Scientist: The target is a DUF4258 domain-containing protein from Chloroflexota: MSANLVITDHARQRMARRNVSKQQLSFILEHGEETHCAGARLVHLRRKDIPEPLRRVDKFARLEGVTVVLSSDSPTVMTVWRNRRHGLRRIRDKPRYSC

The starting antibody Fv, with heavy (HC) and light (LC) chains each numbered sequentially, is: VH: EVQLQESGPSLVKPSQTLSLTCSVTGDSPPYQRESWIRKFPGNKLEYMGYIRNVRSTYYHPSLKSRISITRDTSKNQYYLQLNSVTTEDTATYYCASQRKGVWGAGTTVTVSS VL: DIVLTQSPATLSVTPGDSVSLSCRASQSGDFFAHWYQQKSHESPRLLIKYTLEIDSGIPSRFSGSGSGTDFTLSINSVETEDFGMYFCQQKDINFFTFGGGTKLEIK

Structure prediction before any mutation:
């Protein structure tokens, strides 16, 4: 049974609102730091995760702080959100996402 | 540093199943995307598929009916199964870590009666 | 399905020449191209990732460019160790494909 990454309708809507294309999603998933929190996998893109030459290219630079939420046990993108630097720390400290 | 090594038979008869193993050593974080790629005579590359976890697989549409990629995390090994092979499956088979951009040395498999 | 067409199929050059290898995608969009070099009896080596980023340890004579459907690998002043096969690749979420390759050979 072959299964590609599935993007939920909710995730597609959030991607559109945050102007994140499928190619940019793939970039975040490739370069971001993955953590396993509260039954989900979070892939978060920090500035240092963006290769130096690409930091000056707007379509990559603006992805800093984007988090992709994946199901822990299926190839499903559940949602996408944007964290400010300090906001990510507060999210990780909440019991639901405590890592 | 991540290193990958393919192993398995170098000769398989038509209609049989090709089974290859990829052994991964070095720093290997969980949830890596591990891939199988093959190179045909004539230097054409085909991305066969990948696995991230036991439920996260992708297979090339032309292979979906006869390919299986599985993982044994306790052994840090990945497996390729290709059923019902023909002479057109003769190729050099590589495993690769997509996130690291690292490929194994490759193993040549000939399908011949 | 995305098809990557590389041209030329073979490029014969003299060391010291500067060359450009083309990779064209069948669909437009925000696709990135990755470039690999493969010499005889070796595994592929990543040269350029995400269209522009030179991989660690790759000589600065290699560079990548392009956008949309058209991508280019450039080699400024080809050296004898550069002869071999060059492949472009796209890594989209659901579209993993390689181009047909360009053979760079000595004239």
């Amino acid at each position: 049974m072959s299964a590609n990454l599935v993007i939920t309708d909710h995730a597609r809507q959030r991607m559109a609102r945050r102007n994140v294309s499928k190619q940019q999603l793939s970039f975040i998933l490739e370069h971001g730091e993955e953590t396993h929190c509260a039954g989900a996998r979070l892939v978060h893109l920090r500035r240092k995760d963006i290769p130096e030459p690409l930091r000056r290219v707007d379509k990559f630079a603006r992805l800093e702080g984007v988090t992709v939420v994946l199901s822990s046990d299926s190839p499903t993108v559940m949602t996408v959100w944007r964290n400010r630097r300090h906001g990510l720390r507060r999210i990780r400290d909440k019991p639901r996402y405590s890592c | 540093e991540v290193q990958l090594q393919e192993s398995g038979p170098s000769l398989v008869k038509p209609s049989q199943t090709l089974s290859l193993t990829c052994s991964v050593t070095g720093d290997s974080p969980p949830y890596q995307r591990e891939s199988w790629i093959r190179k045909f005579p004539g230097n054409k590359l085909e991305y066969m598929g990948y696995i991230r976890n036991v439920r996260s697989t992708y297979y090339h549409p032309s292979l979906k009916s006869r390919i299986s990629i599985t993982r044994d995390t306790s052994k840090n090994q990945y497996y390729l199964q290709l059923n019902s092979v023909t002479t057109e499956d003769t190729a050099t088979y590589y495993c690769a870590s997509q996130r690291k951009g690292v490929w194994g040395a490759g193993t040549t498999v000939t399908v011949s009666s | 399905d995305i098809v990557l067409t590389q041209s030329p199929a073979t490029l014969s050059v003299t060391p010291g020449d500067s060359v450009s290898l083309s990779c064209r995608a069948s669909q437009s969009g925000d696709f990135f191209a990755h470039w690999y070099q493969q010499k005889s009896h070796e595994s592929p080596r990543l040269l350029i990732k995400y269209t522009l980023e030179i991989d660690s340890g790759i000589p600065s004579r290699f560079s990548g460019s392009g956008s949309g459907t058209d991508f280019t690998l450039s080699i400024n002043s080809v050296e004898t160790e550069d002869f071999g096969m060059y492949f472009c690749q796209q890594k989209d979420i659901n579209f993993f494909t390689f181009g047909g390759g360009t053979k760079l050979e000595i004239k």

Colleague: Every structure and effect here is computed, and none is measured.

Scientist: Following HC Q98Y, HC R99Y and LC I93D, how does the design compare with the start?

Colleague: It is predicted to bind worse. Neither has a reliable pose, so contacts cannot explain why. The start remains the parent, meaning the best design so far.

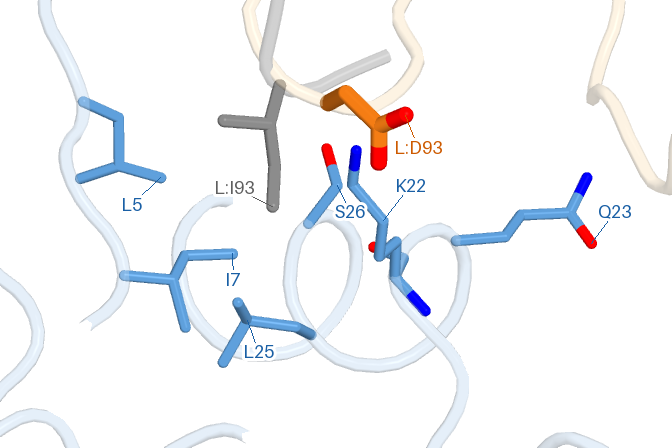
LC I93D near target Leu5, Lys22 and Ser26, with old side chains gray, new ones orange and target residues blue. In every panel, a dashed line is a polar contact in that particular model; a bond that most other predictions lack is treated as absent in the text.

Scientist: Would HC Y59F and R99H make a stronger or weaker binder?

Colleague: Neither; the prediction is comparable. Position 59 loses a hydroxyl and 99 most of its charge, but the pose stays uncertain. The parent stands.

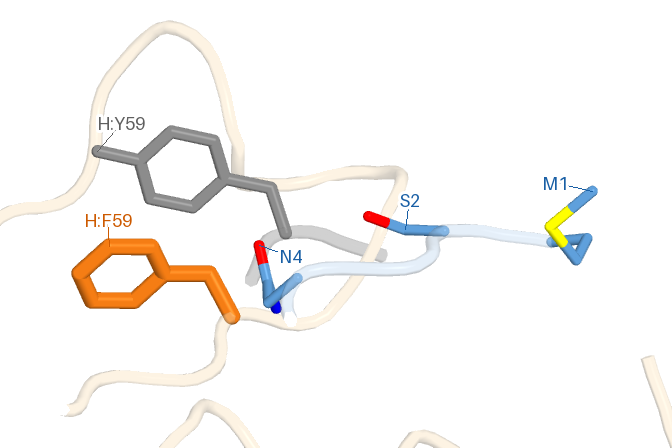
HC Y59F near target Met1, Ser2 and Asn4.

Scientist: Would skipping HC Y31L, R55Y and Y58R mean missing a better binder?

Colleague: No, predicted binding declines, so they are dropped. With no settled pose, there are no contacts to blame.

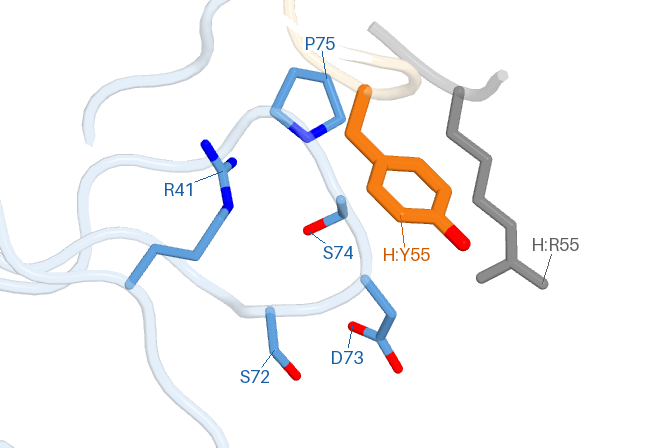
HC R55Y near target Arg41, Asp73 and Pro75.

Scientist: Do HC T57P, LC E53I and LC N94T make the binder less effective?

Colleague: Yes, it is predicted to be less effective. Its placement is still unresolved, leaving the cause unclear, and the parent stays.

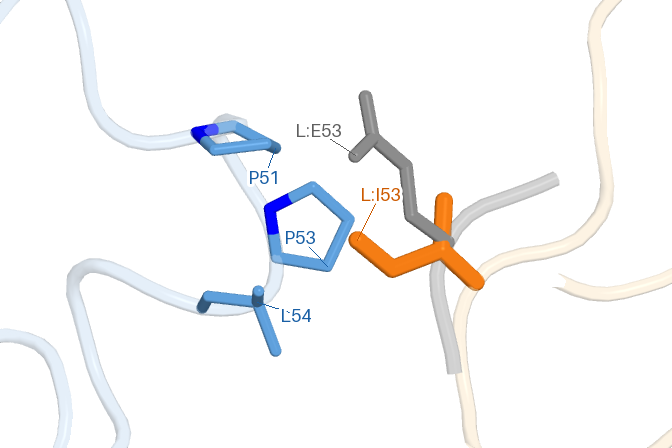
LC E53I near target Pro51, Pro53 and Leu54.

Scientist: Consider HC R55I and T57L. Do they raise, lower or preserve binding?

Colleague: They raise predicted binding, and this becomes the parent. A credible pose now appears. In CDR-H2, Ile55 rests against target Arg41, Asp73, Ser74 and Pro75. HC Leu57 also touches Pro75, and forms a backbone-to-backbone hydrogen bond with target Leu5. Together, the two nonpolar side chains may suit the proline ring better than the charged and polar pair did, though neither is tested alone.

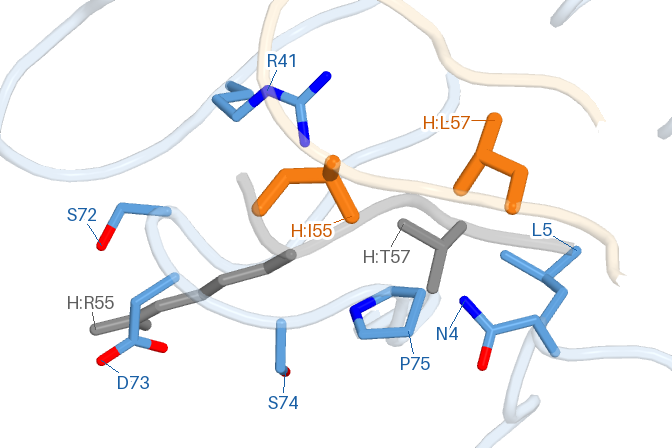
HC R55I and T57L near target Leu5, Arg41 and Pro75, with the old binder laid onto the new pose.

Scientist: How does the design with HC I55Y, LC F32L and LC D92F compare with the parent?

Colleague: Its predicted binding is comparable, so the parent stays. HC Tyr55 gains a backbone hydrogen bond to target Arg41 but leaves Pro75. LC Leu32 keeps target Phe60 but loses Lys59, while LC Phe92 sits more fully against target Lys22 and Gln23. Elsewhere, HC Arg33 loses two hydrogen bonds and HC Arg52 its salt bridge with target Glu34. Gains and losses may cancel.

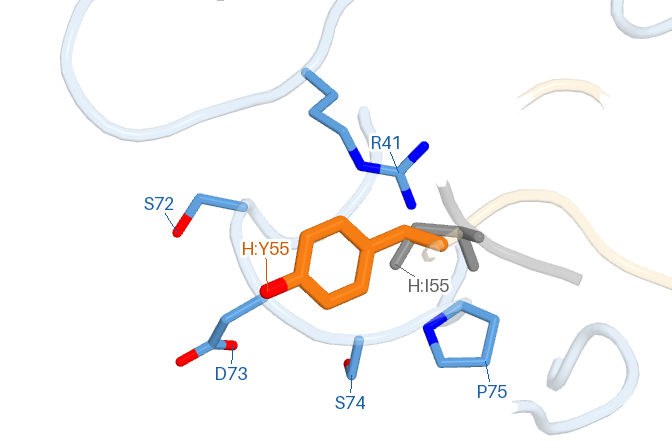
HC I55Y near target Arg41, Asp73 and Ser74.

Scientist: Would HC Q32K give a stronger or weaker binder?

Colleague: Neither, by the prediction, and it isn't kept. This CDR-H1 position has no lasting target contact as glutamine or lysine, so the added charge probably finds no partner.

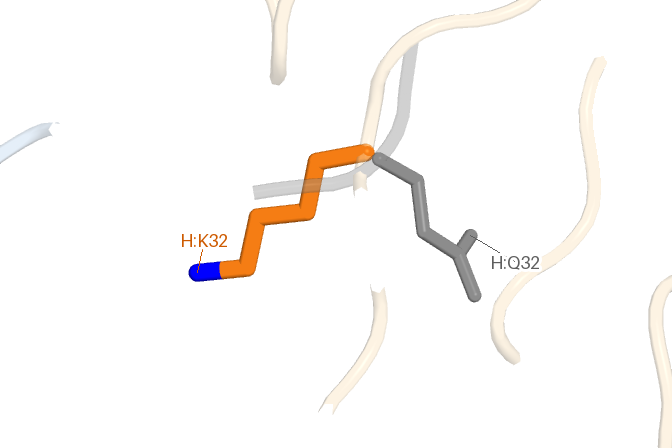
HC Q32K, with no target residue close enough to draw.

Scientist: Would leaving out HC L57I and R99V mean missing a better binder?

Colleague: No, predicted binding is about the same, so the parent holds. HC Ile57 loses the backbone bond to target Leu5 and only grazes Pro75. HC Arg99 merely brushes target Glu30 and His31, and valine brushes just Glu30. The contacts don't show why the lost bond costs so little.

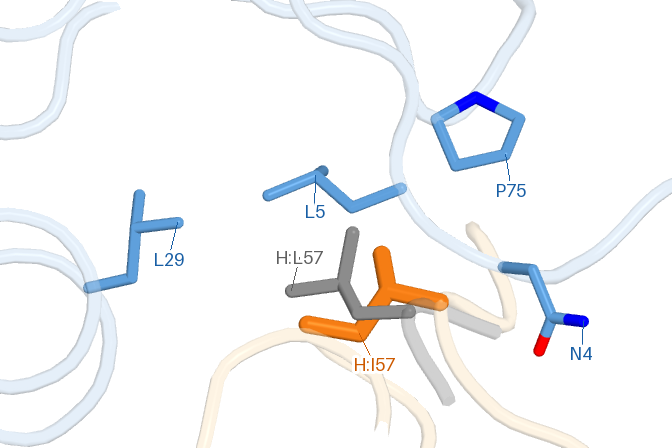
HC L57I near target Leu5 and Pro75.

Scientist: Do HC Y31N and LC F31S make the binder less effective?

Colleague: No, it is predicted to be more effective, and both carry forward. HC Tyr31 has no consistent contact, whereas asparagine lies against target Glu34 and hydrogen bonds to its backbone. LC position 31 skims target Gln23 either way. The new bond may help, but so might shedding two little-used aromatic rings.

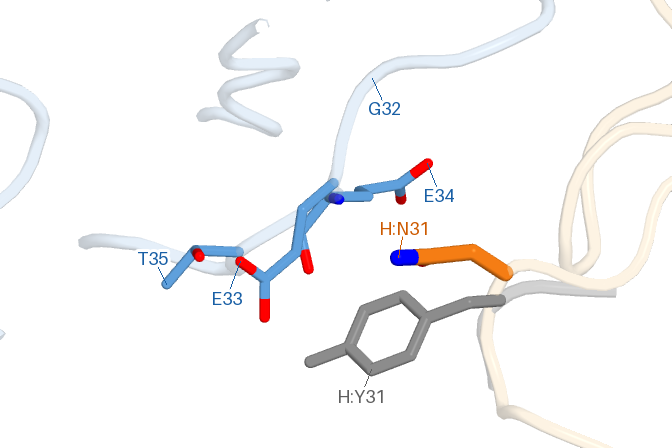
HC Y31N near target Glu33 and Glu34.

Scientist: Take HC I55L, L57M and Y59G. Do they raise, lower or preserve binding?

Colleague: They lower predicted binding and are discarded. HC Leu55 keeps target Pro75 but trades Arg41 and Asp73 for Leu70. HC Met57 touches target Leu5 without the backbone bond and leaves Pro75, while HC Gly59 loses the tyrosine's contact with target Asn4. Positions 55 and 57 stay hydrophobic, so shape may matter too, unless the glycine is responsible.

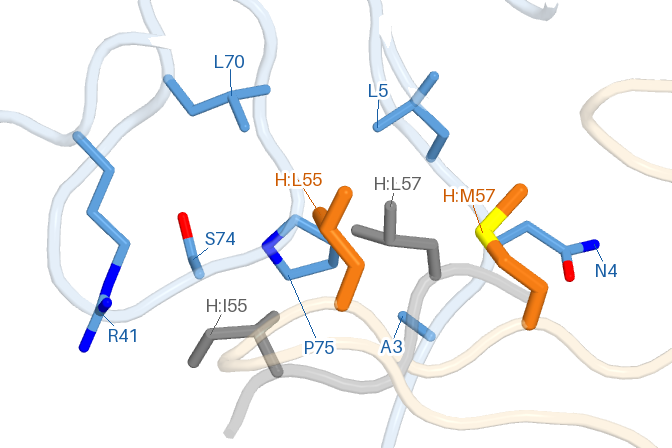
HC I55L and L57M near target Leu5, Leu70 and Pro75.

Scientist: Following HC P30S, how does binding compare with the parent's?

Colleague: It is predicted to be better, making this the new parent. Neither proline nor serine holds a target contact, yet HC Tyr58 gains a backbone-to-backbone hydrogen bond with target Ala3, which HC Tyr59 now also touches. The effect seems indirect: freeing CDR-H1 of a rigid proline may let neighboring loops settle differently.

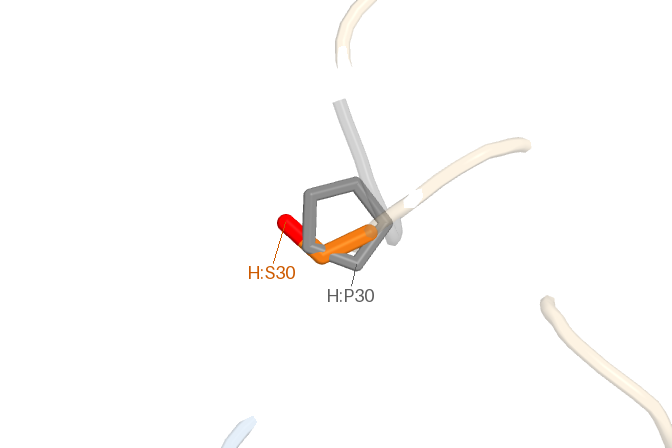
HC P30S, with no target residue close enough to draw.

Scientist: With HC N31G, HC Q32K and LC I93V, is the binder stronger or weaker?

Colleague: Weaker in the prediction, so the parent stays. In it, HC Asn31 hydrogen bonds to target Glu33 and the Glu34 backbone; glycine does neither. HC Lys32 again finds no partner, and LC Val93 keeps isoleucine's contacts with target Leu5, Lys22, Leu25 and Ser26. The bond between HC Tyr58 and target Ala3 also goes. No single cause can be assigned.

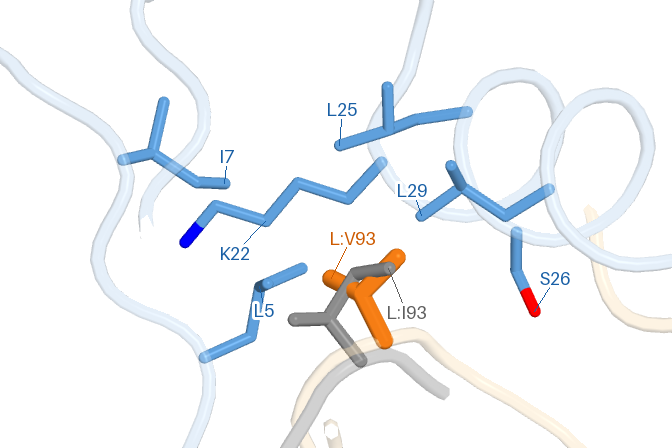
LC I93V near target Leu5, Lys22, Leu25 and Ser26.

Scientist: Would passing over HC N31G, HC R52L and LC E53I mean missing a better binder?

Colleague: Yes, predicted binding improves, and all three enter the parent. HC Gly31 again gives up the asparagine's bonds. HC Arg52 has several hydrogen bonds and a salt bridge with target Glu34, whereas leucine simply nestles against target Leu29 and Glu34. LC Ile53 touches target Pro53 and Leu54 as glutamate does, plausibly a better match for that nonpolar patch. HC Asn53 now meets Glu34, and LC Asp30 gains a salt bridge with target Lys59.

Burying leucine may cost less than stripping water from arginine. Still, R52L isn't isolated, and the other two mutations also appear in weaker predicted designs, so the credit belongs to the combination.

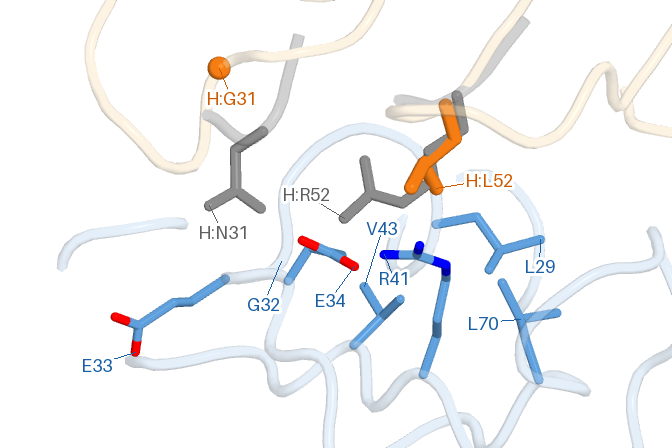
HC R52L and N31G near target Leu29, Glu33 and Glu34.

Scientist: Do HC R33L, HC N53S and LC K91F make the binder less effective?

Colleague: Yes, far less effective in the prediction, and none is kept. HC Arg33 hydrogen bonds to the backbone of target Leu29, Glu30 and Gly32, while leucine only leans on Glu30. HC Ser53 loses the asparagine's bond to target Glu34. LC Phe91 reaches target Gln23 and Ser26 but forfeits the lysine's salt bridge with Glu30. Removing so many polar partners from this acidic stretch probably explains the fall.

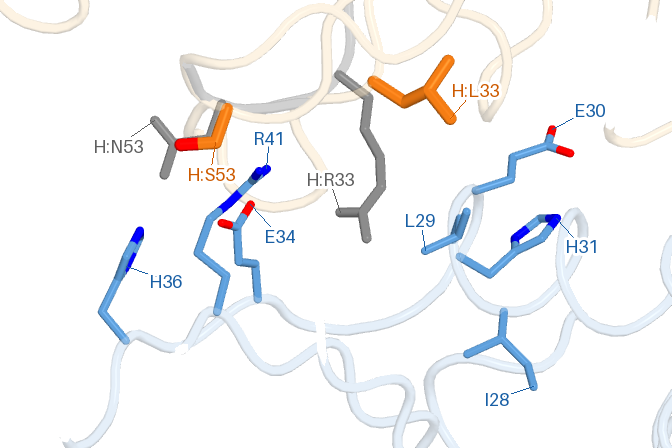
HC R33L and N53S near target Leu29, Glu30 and Glu34.

Scientist: Consider HC R33F, L57S and Y58E. Do they raise, lower or preserve binding?

Colleague: They lower predicted binding sharply, so the parent stands. The pose shifts, and HC Phe33 keeps none of the arginine's contacts. HC Ser57 loses target Leu5 and Pro75, although HC Glu58, leaving target Ala3, bonds to the Leu5 backbone. HC Leu52 and Asn53 both let go of target Glu34. Both designs replacing HC Arg33 fare much worse, suggesting it is an anchor, though other mutations accompany it each time.

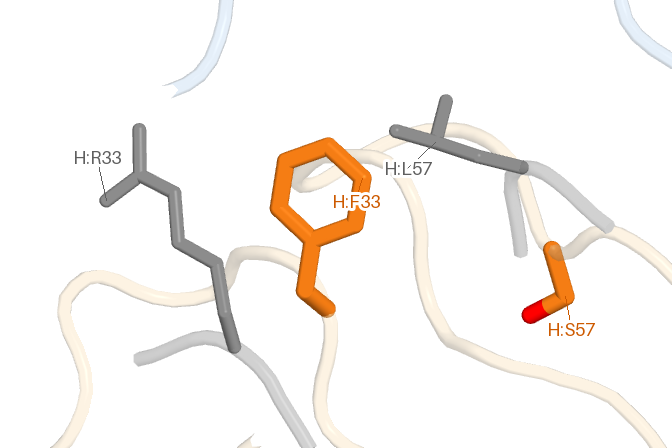
HC R33F and L57S, with the old binder laid onto the new pose and no target residue close enough to draw.

Scientist: Following HC I55V, HC Y58A and LC N94E, how does the design compare with the parent?

Colleague: It is predicted to bind far worse and isn't kept. HC Val55 retains target Ser74 and Pro75 but swaps Asp73 for Arg41. HC Ala58 only skims target Ala3, where tyrosine sits snugly. LC Glu94 gains a salt bridge with target Lys22, which evidently doesn't rescue the design. Smaller side chains may loosen the CDR-H2 fit, but the contacts don't fully explain so large a drop.

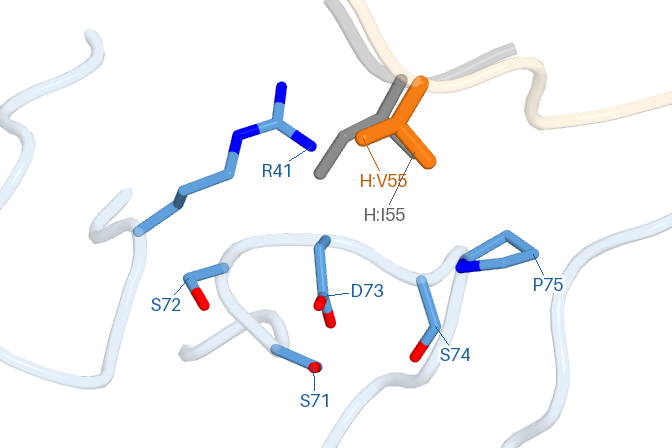
HC I55V near target Arg41, Ser74 and Pro75.

Scientist: Which design is best overall?

Colleague: The one carrying HC P30S, Y31G, R52L, R55I and T57L with LC F31S and E53I. It has a confident modelled interface and is predicted to bind far better than the start: VH: EVQLQESGPSLVKPSQTLSLTCSVTGDSPSGQRESWIRKFPGNKLEYMGYILNVISLYYHPSLKSRISITRDTSKNQYYLQLNSVTTEDTATYYCASQRKGVWGAGTTVTVSS VL: DIVLTQSPATLSVTPGDSVSLSCRASQSGDSFAHWYQQKSHESPRLLIKYTLIIDSGIPSRFSGSGSGTDFTLSINSVETEDFGMYFCQQKDINFFTFGGGTKLEIK

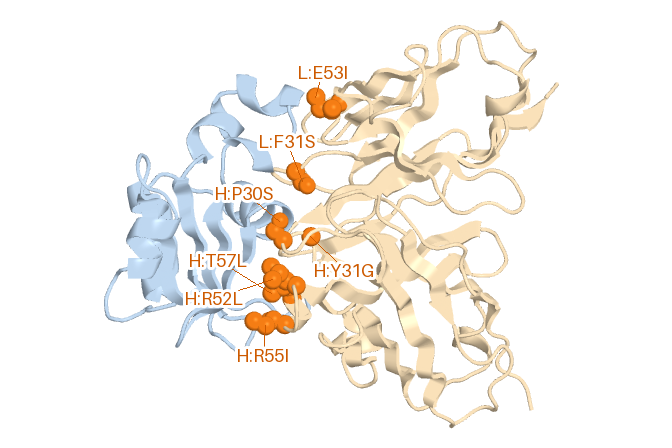
The final complex, with the target pale blue, the binder pale orange and side chains that differ from the start as orange spheres.

Scientist: So what does this target want from a binder?

Colleague: The predictions favor polar partners along target Leu29 to Glu34: HC Arg33 donating hydrogen bonds to the backbone, LC Lys91 pairing with Glu30, and HC Asn53 bonding to Glu34. Around these, they favor hydrophobic side chains: HC Leu52 at target Leu29, HC Ile55 and Leu57 at Pro75, LC Ile53 at Pro53 and Leu54, and LC Ile93 at Leu5. HC Tyr58 and Tyr59 cover the target's N-terminus, and LC Asp30 pairs with target Lys59. Serine is favored over proline at HC 30, despite making no contact.

They disfavor combinations that make HC Arg33 or LC Lys91 nonpolar, or that shrink the CDR-H2 tyrosines, and an extra salt bridge is no guarantee of improvement. Most mutations come in groups, so these preferences are firmer for combinations than for single residues.